# Editing a nanobody against a PqqD family protein

The target was a PqqD family protein from Candidatus Methanodesulfokores washburnensis.

Target sequence: MMRVKPKLREDHMQDALYIFDEETGYIFELNSTAALIWDMIKEGLSEEEIFKKLREIFGEDDSKIMSDLDNFIRKLLEYHLITKE

Starting nanobody, numbered sequentially along the chain: QVQLVESGGGLVQAGDSLRVSCAGSGFTGRVLRMGWFRQAPGKEREFVASILITGIIIYADSVRGRFTISRDNAESMMYLQMNSLKPEDTAVYYCAAQVSTGGRDLLGGGEIYWGQGTQVTVSS

Co-folded model of the target and the binder:
């Protein structure tokens, strides 16, 4: 179960989502695909459910979608923007 | 090459005001935020204030209401006006910029650049 860190500020500008961590003072830029994944995490979707949604939307190779999703989730964990059970 | 140069630090009395400045140059991409951090002796560097690419300004709780961050884009300058200074504000103050790397990654914090710091000392 993935959960977003509390006290994050979200702002949209142009085609990007900006997440500012009020605790650390750091900002992160998410492109439109990343913002979509972020919203699904906030809605409580599992990684498997997110993968299925991305496959429906993009229709790309399963291994590529899985790799990109895994890498993104790993970076979110590394930056402490989410937690995972 | 990105360069950040702080100035304006000094020794002041508790209750005094002081303004520190940061001159920035050589930015190679979009500046996601510029801001101030500080580090007291024996402590970890801590966030003080930032101006985000969206124009939003954020302060740490410990300085809100006393410090004001601003910028002058025409002169590539950022300022931190520090009022009602306390001995606890004694620290080296660092200017910091997060600059976009032209994001191939889904998540980008960019590269973080730091100035050399300017000492602010507040005596009781």
């Amino acid at each position: 179960m993935m959960r977003v860190k509390p006290k994050l500020r979200e702002d949209h500008m142009q085609d990007a989502l900006y997440i500012f961590d009020e605790e650390t003072g750091y900002i992160f830029e998410l492109n439109s695909t990343a913002a979509l994944i972020w919203d699904m995490i906030k809605e409580g979707l599992s990684e498997e459910e997110i993968f299925k949604k991305l496959r429906e939307i993009f229709g790309e190779d399963d291994s590529k979608i899985m790799s990109d999703l895994d890498n993104f989730i790993r970076k979110l964990l590394e930056y402490h923007l989410i937690t995972k059970e | 090459q990105v360069q950040l140069v702080e100035s304006g630090g000094g020794l002041v009395q508790a209750g005094d005001s002081l303004r520190v400045s940061c001159a920035g140059s050589g930015f190679t991409g979009r500046v996601l935020r510029m801001g101030w951090f500080r580090q007291a002796p024996g402590k970890e560097r801590e966030f003080v204030a930032s101006i985000l690419i969206t124009g939003i300004i954020i302060y740490a709780d410990s300085v809100r209401g006393r410090f004001t961050i601003s910028r002058d884009n025409a002169e590539s300058m950022m300022y931190l006006q520090m009022n009602s200074l306390k001995p606890e504000d004694t620290a080296v103050y660092y200017c910091a910029a997060q600059v976009s790397t032209g994001g191939r990654d889904l998540l980008g914090g960019g590269e973080i650049y730091w100035g050399q710091g300017t000492q602010v000392t507040v005596s009781s």

All structures, and all verdicts on whether an edit strengthened, weakened or maintained binding, were computed rather than measured.

## Variant 1: arginine 33 to lysine

Changing binder arginine 33 to lysine, in CDR1, was predicted to be harmless, with no clear gain. Both side chains lay against target Ile27, a contact that the hydrocarbon stem of either could plausibly supply. The starting design remained the baseline.

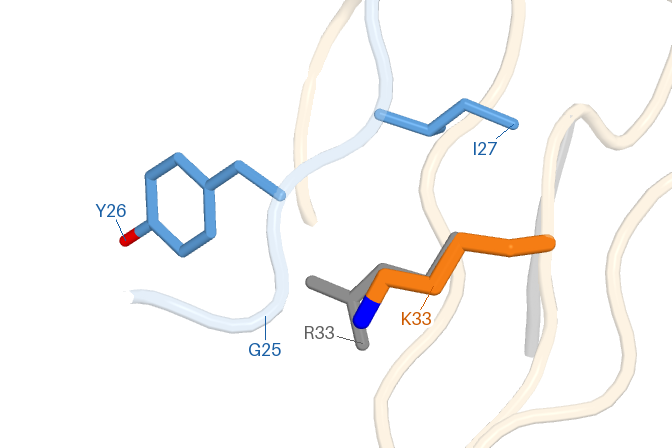
Arginine 33 (old side chain, gray) to lysine (new, orange), with target Gly25, Tyr26 and Ile27 in blue. Dashes in these pictures mark polar contacts in a single prediction; the discussion ignores those that don't recur across predictions.

## Variant 2: leucine 52 to methionine

In CDR2, leucine 52 to methionine was predicted to be harmful and was dropped. Leucine had rested on target Phe20 and Ile27. The variant could not be placed reliably, so a poorer fit by the more flexible methionine was only a guess.

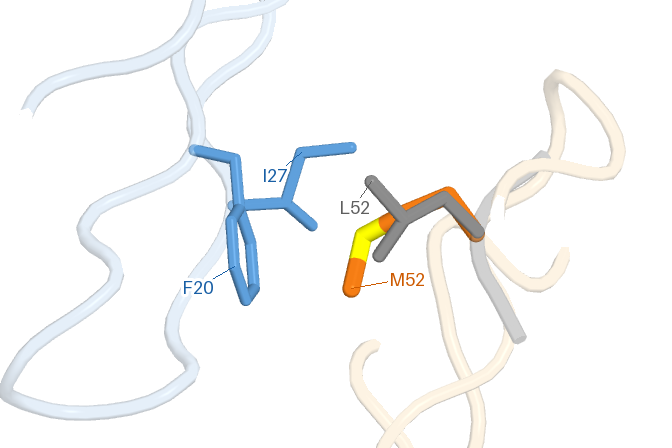
Leucine 52 to methionine, with target Phe20 and Ile27.

## Variant 3: isoleucine 56 to leucine

The CDR2 edit isoleucine 56 to leucine was predicted to be helpful and entered the baseline. Isoleucine had contacted target Arg9 and Asp11, whereas leucine only grazed Asp11. Binder Ile58 now reached target Arg9 and Glu22, and binder Gln98 leaned on target Ile27, although binder Thr54 and Leu107 lost some contacts. The benefit may have come from the surrounding interface resettling.

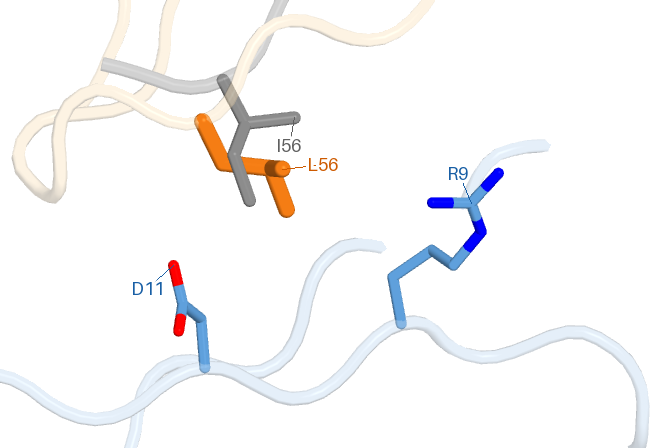
Isoleucine 56 to leucine, with target Arg9 and Asp11.

## Variant 4: serine 50 to aspartate

Serine 50 to aspartate, in CDR2, came out as harmful in the prediction and was not kept. Both residues touched target Phe20. The likely cost was holding a negative charge against an aromatic ring, partly away from water.

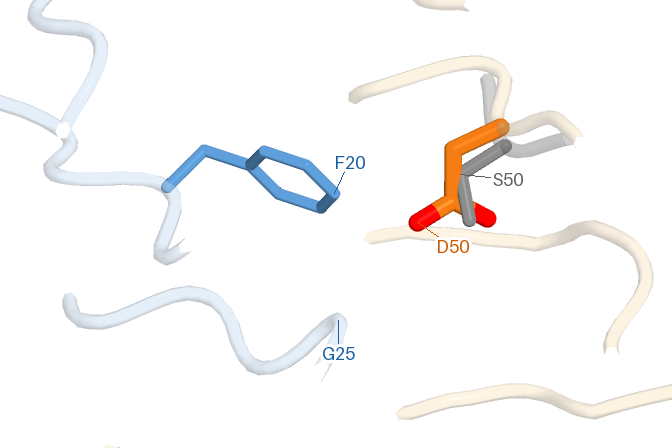
Serine 50 to aspartate, with target Phe20 and Gly25.

## Variant 5: glycine 110 to glutamine

In CDR3, glycine 110 to glutamine was predicted to be harmful, so the baseline stood. Glycine had made no consistent contact, and glutamine merely brushed target Ile27 and Phe28. The backbone hydrogen bond between binder Leu106 and target Asn31 disappeared, suggesting a disturbed loop.

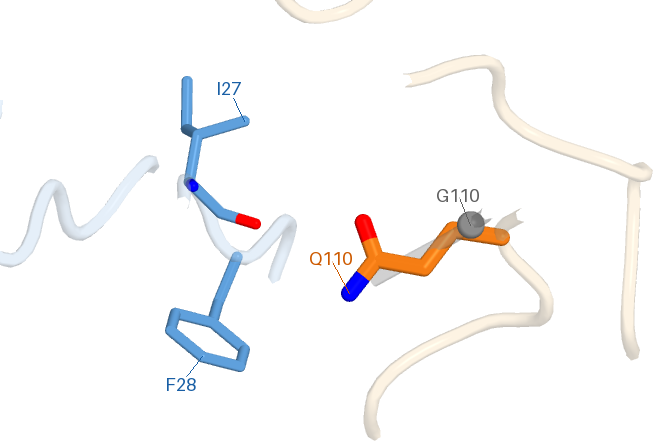
Glycine 110 to glutamine, with target Ile27 and Phe28.

## Variant 6: glycine 110 to leucine

Binder glycine 110 to leucine was predicted to be harmless but no improvement, and glycine stayed. Leucine settled against target Phe28 and Tyr79, suitable partners for a nonpolar side chain. Among other shifts, however, binder Leu107 lost target Tyr79, so gains and losses may have cancelled.

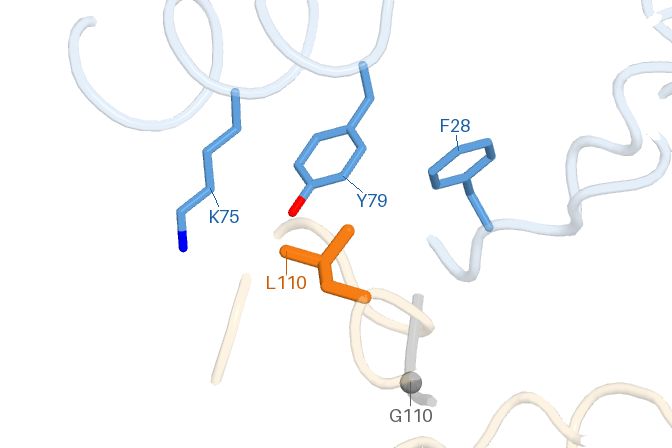
Glycine 110 to leucine, with target Phe28, Lys75 and Tyr79.

## Variant 7: glutamine 98 to isoleucine

Glutamine 98 to isoleucine, in CDR3, was predicted to be very harmful and was discarded. Glutamine had touched target Ile27 and hydrogen-bonded to its backbone. No dependable pose emerged, but an isoleucine side chain cannot form that bond, which may have contributed.

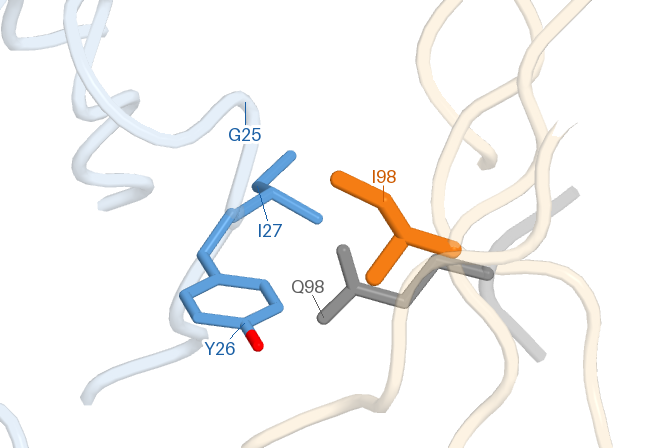
Glutamine 98 to isoleucine, with target Gly25, Tyr26 and Ile27.

## Variant 8: leucine 107 to isoleucine

Predicted to be helpful, the CDR3 edit leucine 107 to isoleucine joined the baseline. Both isomers sat among target Phe28, Leu30, Phe72, Lys75 and Tyr79, in a largely hydrophobic pocket between strand and helix. The unchanged contacts did not explain the gain.

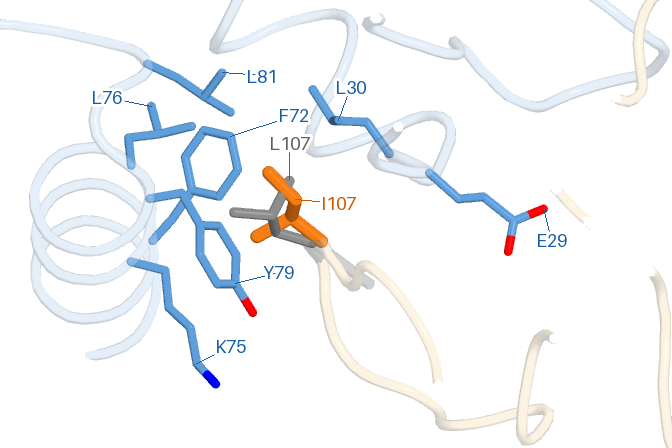
Leucine 107 to isoleucine, with target Leu30, Phe72, Lys75 and Tyr79.

## Variant 9: edits at positions 53, 58, 98 and 107

This variant combined isoleucine 53 to methionine and isoleucine 58 to methionine in CDR2 with glutamine 98 to aspartate and isoleucine 107 to threonine in CDR3. The set was predicted to be severely harmful and was dropped. In the baseline, binder Ile53 had covered target Met13 and Tyr18, and binder Ile58 target Arg9 and Phe20. Shortening the hydrogen-bonding residue at 98 or putting a hydroxyl into the pocket at 107 could have hurt, but the pose was uncertain and no single edit could be blamed.

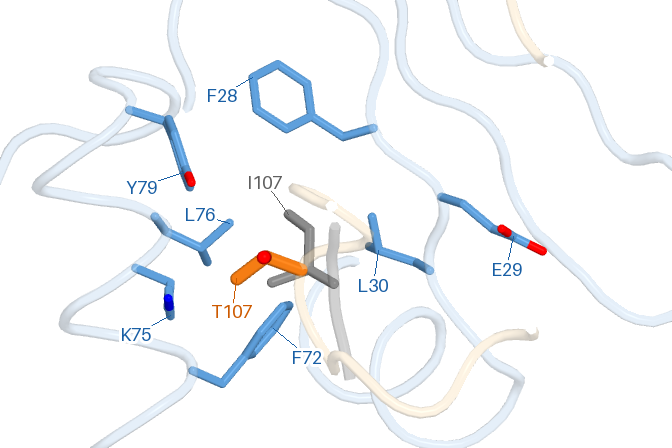
Isoleucine 107 to threonine, with target Phe28, Leu30, Phe72 and Tyr79.

## Variant 10: leucine 52 to phenylalanine

Binder leucine 52 to phenylalanine was predicted to be very harmful, and leucine stayed. The ring kept target Phe20 and Ile27 and added Gly25. Although some neighbours gained contacts, binder Phe37, Phe47 and Ile53 lost target Gly25, Phe20 and Met13, respectively. The extra bulk probably displaced them.

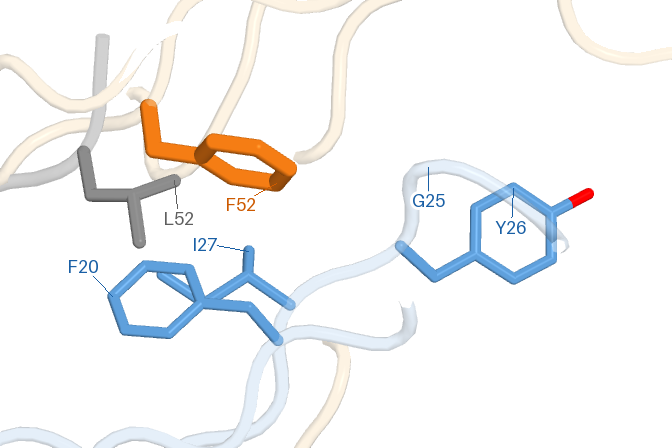
Leucine 52 to phenylalanine, with target Phe20, Gly25 and Ile27.

## Variant 11: threonine 54 to isoleucine

For threonine 54 to isoleucine, in CDR2, the predicted effect was strongly harmful, leaving the baseline unchanged. Threonine had lain against target Asp11 and Tyr18 and hydrogen-bonded to Asp11. The variant gave no trustworthy structure, but losing the hydroxyl may have deprived that aspartate of a partner.

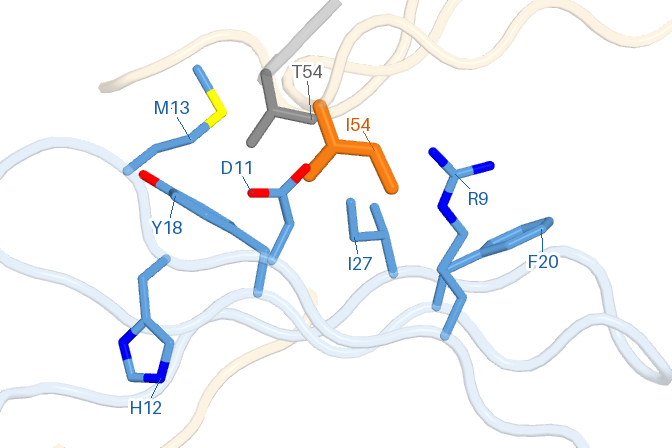
Threonine 54 to isoleucine, with target Asp11, Met13 and Tyr18.

## Variant 12: leucine 32 to methionine, isoleucine 58 to glutamine

Together, leucine 32 to methionine in CDR1 and isoleucine 58 to glutamine in CDR2 were predicted to be harmful, and neither was kept. Methionine extended beyond target Ile27 to Tyr18 and Glu29, while glutamine retained target Phe20 but lost Arg9. Binder Thr54 also lost its hydrogen bond to target Asp11. These losses may have outweighed the added packing, though the edits' effects could not be separated.

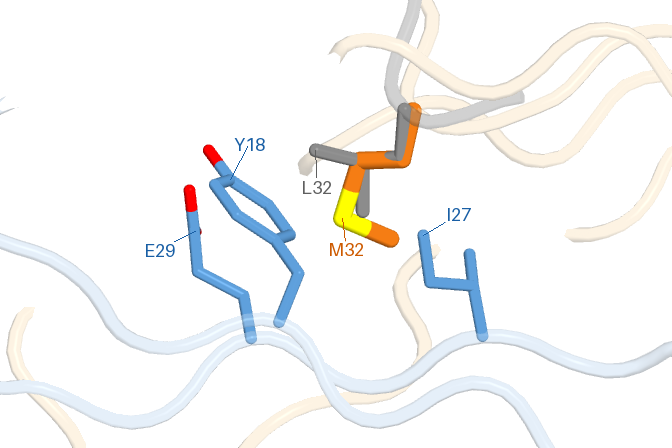
Leucine 32 to methionine, with target Tyr18, Ile27 and Glu29.

## Variant 13: leucine 106 to phenylalanine

Leucine 106 to phenylalanine, in CDR3, was predicted to be helpful and was carried forward. The residue kept its backbone hydrogen bond to target Asn31 and its contacts with Thr33, Ala34 and Phe72, and now also reached Ile37 and Asp68. This helical surface apparently had room for a broad ring.

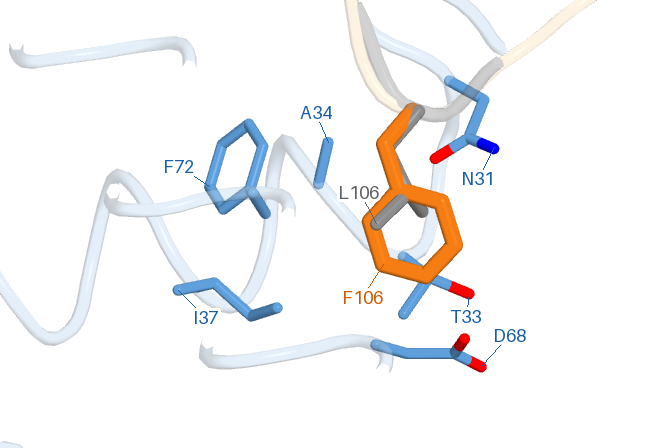
Leucine 106 to phenylalanine, with target Asn31, Ile37, Asp68 and Phe72.

## Variant 14: threonine 54 to proline

Changing binder threonine 54 to proline was predicted to be very harmful, so threonine remained. It had touched target Asp11, Met13 and Tyr18, whereas the variant's placement was unresolved. Like isoleucine, proline lacks a hydroxyl to bond with Asp11, and its ring may also have strained CDR2.

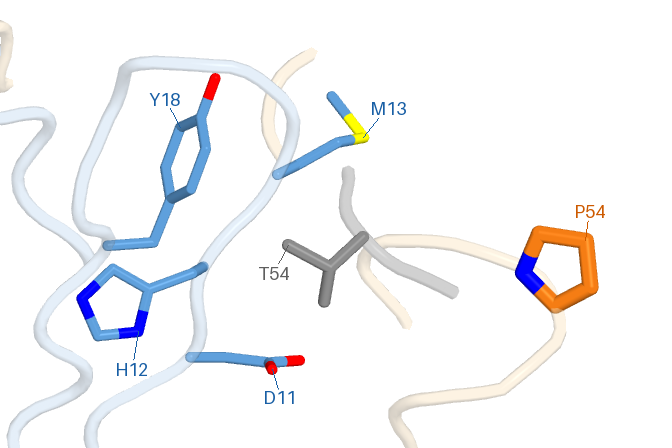
Threonine 54 to proline, overlaid on the earlier design's pose, with target Asp11, Met13 and Tyr18.

## Variant 15: arginine 104 to tyrosine, isoleucine 112 to glutamine

Arginine 104 to tyrosine and isoleucine 112 to glutamine, both in CDR3, were jointly predicted to be helpful and made a new baseline. Position 104 exchanged a salt bridge with target Glu29 for packing against it, and position 112 stayed on target Tyr26. Binder Asp105 gained a backbone hydrogen bond to target Lys75. The loop may have seated better, but neither edit could be credited alone.

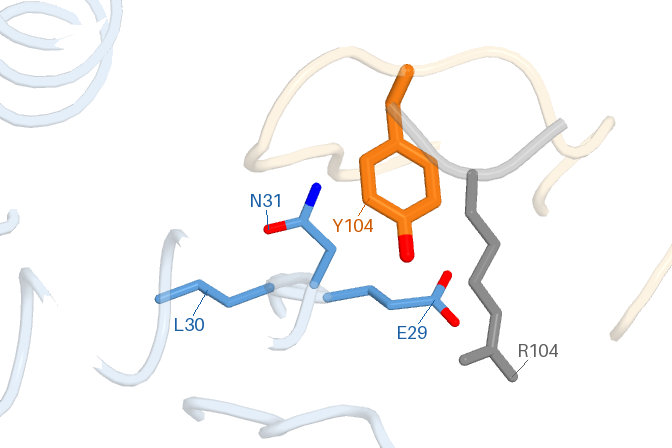
Arginine 104 to tyrosine, with the old binder overlaid on the new pose beside target Glu29, Leu30 and Asn31.

## Variant 16: glutamine 98 to glutamate

Binder glutamine 98 to glutamate was predicted to be harmful and was not adopted here. Glutamate kept the contacts with target Tyr26 and Ile27, including the modelled bond to the Ile27 backbone, so these did not explain the decline. Partial burial of a charge may have mattered, as may the lost bond between binder Asp105 and target Lys75.

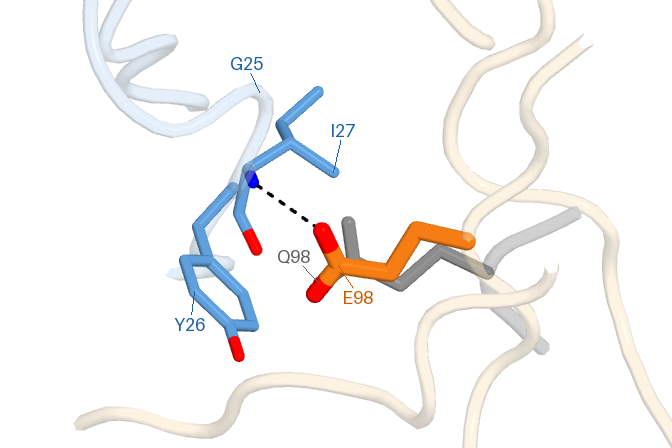
Glutamine 98 to glutamate, with target Gly25, Tyr26 and Ile27.

## Variant 17: edits at positions 30, 32, 100 and 104

Arginine 30 to leucine and leucine 32 to asparagine in CDR1 accompanied serine 100 to threonine and tyrosine 104 to leucine in CDR3. The combination was predicted to be severely harmful and was discarded. Target Glu29 had formed a salt bridge with binder Arg30 and touched binder Tyr104 and, faintly, Ser100, while binder Leu32 had rested on target Ile27. Losing the salt bridge was one possible cause, unconfirmed given the simultaneous edits and the lack of a reliable pose.

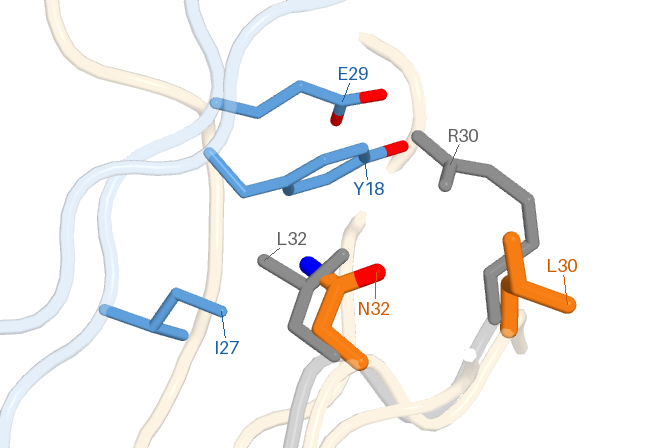
Leucine 32 to asparagine and arginine 30 to leucine, overlaid on the earlier design's pose, with target Tyr18, Ile27 and Glu29.

## Variant 18: edits at positions 33, 98, 99 and 109

Arginine 33 to serine in CDR1 came with glutamine 98 to glutamate, valine 99 to isoleucine and glycine 109 to valine in CDR3. The group was predicted to be helpful and was kept. Binder Ser33 and Glu98 still touched target Ile27, but their predecessors' hydrogen bonds to the target backbone were gone. Position 99 still made no lasting contact.

Where glycine had only skimmed the surface, binder Val109 nestled against target Tyr26, Phe28 and Tyr79, and binder Gly110 gained a backbone-to-backbone hydrogen bond with target Ile27. This arrangement may have compensated for the glutamate, which was unfavorable alone, but no edit was isolated as the source of the gain.

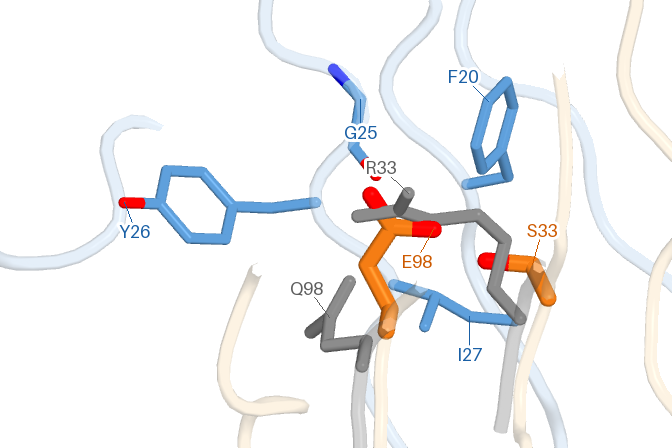
Glutamine 98 to glutamate and arginine 33 to serine, with target Phe20, Gly25, Tyr26 and Ile27.

## The resulting design and the target's preferences

Variant 18 was the best overall and was predicted to bind far better than the start. It carried the edits of variants 3, 8, 13, 15 and 18.

Final sequence: QVQLVESGGGLVQAGDSLRVSCAGSGFTGRVLSMGWFRQAPGKEREFVASILITGLIIYADSVRGRFTISRDNAESMMYLQMNSLKPEDTAVYYCAAEISTGGYDFIGVGEQYWGQGTQVTVSS

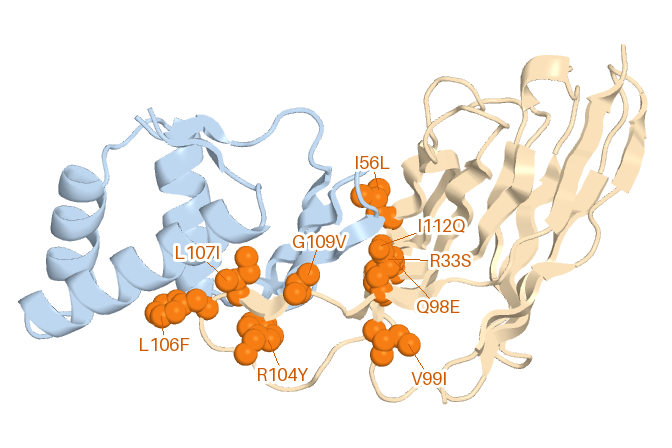
The final complex, with the target in pale blue, the binder in pale orange and side chains that differ from the start as orange spheres.

The predictions favored a CDR3 with hydrophobic side chains shaped to their sites: phenylalanine at 106 on the target's helices and isoleucine at 107 in the pocket around target Phe28, Leu30 and Phe72. Binder Tyr104, Val109 and Gln112 were supported only in combinations. Backbone hydrogen bonds from binder positions 106, 108 and 110 tied the loop to target Asn31, Glu29 and Ile27.

In CDR2, they favored leucine at 52 against target Phe20 and Ile27, threonine at 54 bonded to target Asp11, and leucine at 56. The best design also retained nonpolar packing from Ile53, Ile58 and framework Phe37 and Phe47, along with the salt bridge from Arg30 to target Glu29.

They disfavored a negative charge at binder position 50, a bulkier or more flexible residue at 52, loss of the hydroxyl at 54, and glutamine at 110. At 98, isoleucine was strongly disfavored, and glutamate was accepted only alongside other edits. Added contacts did not reliably improve predicted binding when existing packing or hydrogen bonds were lost in exchange.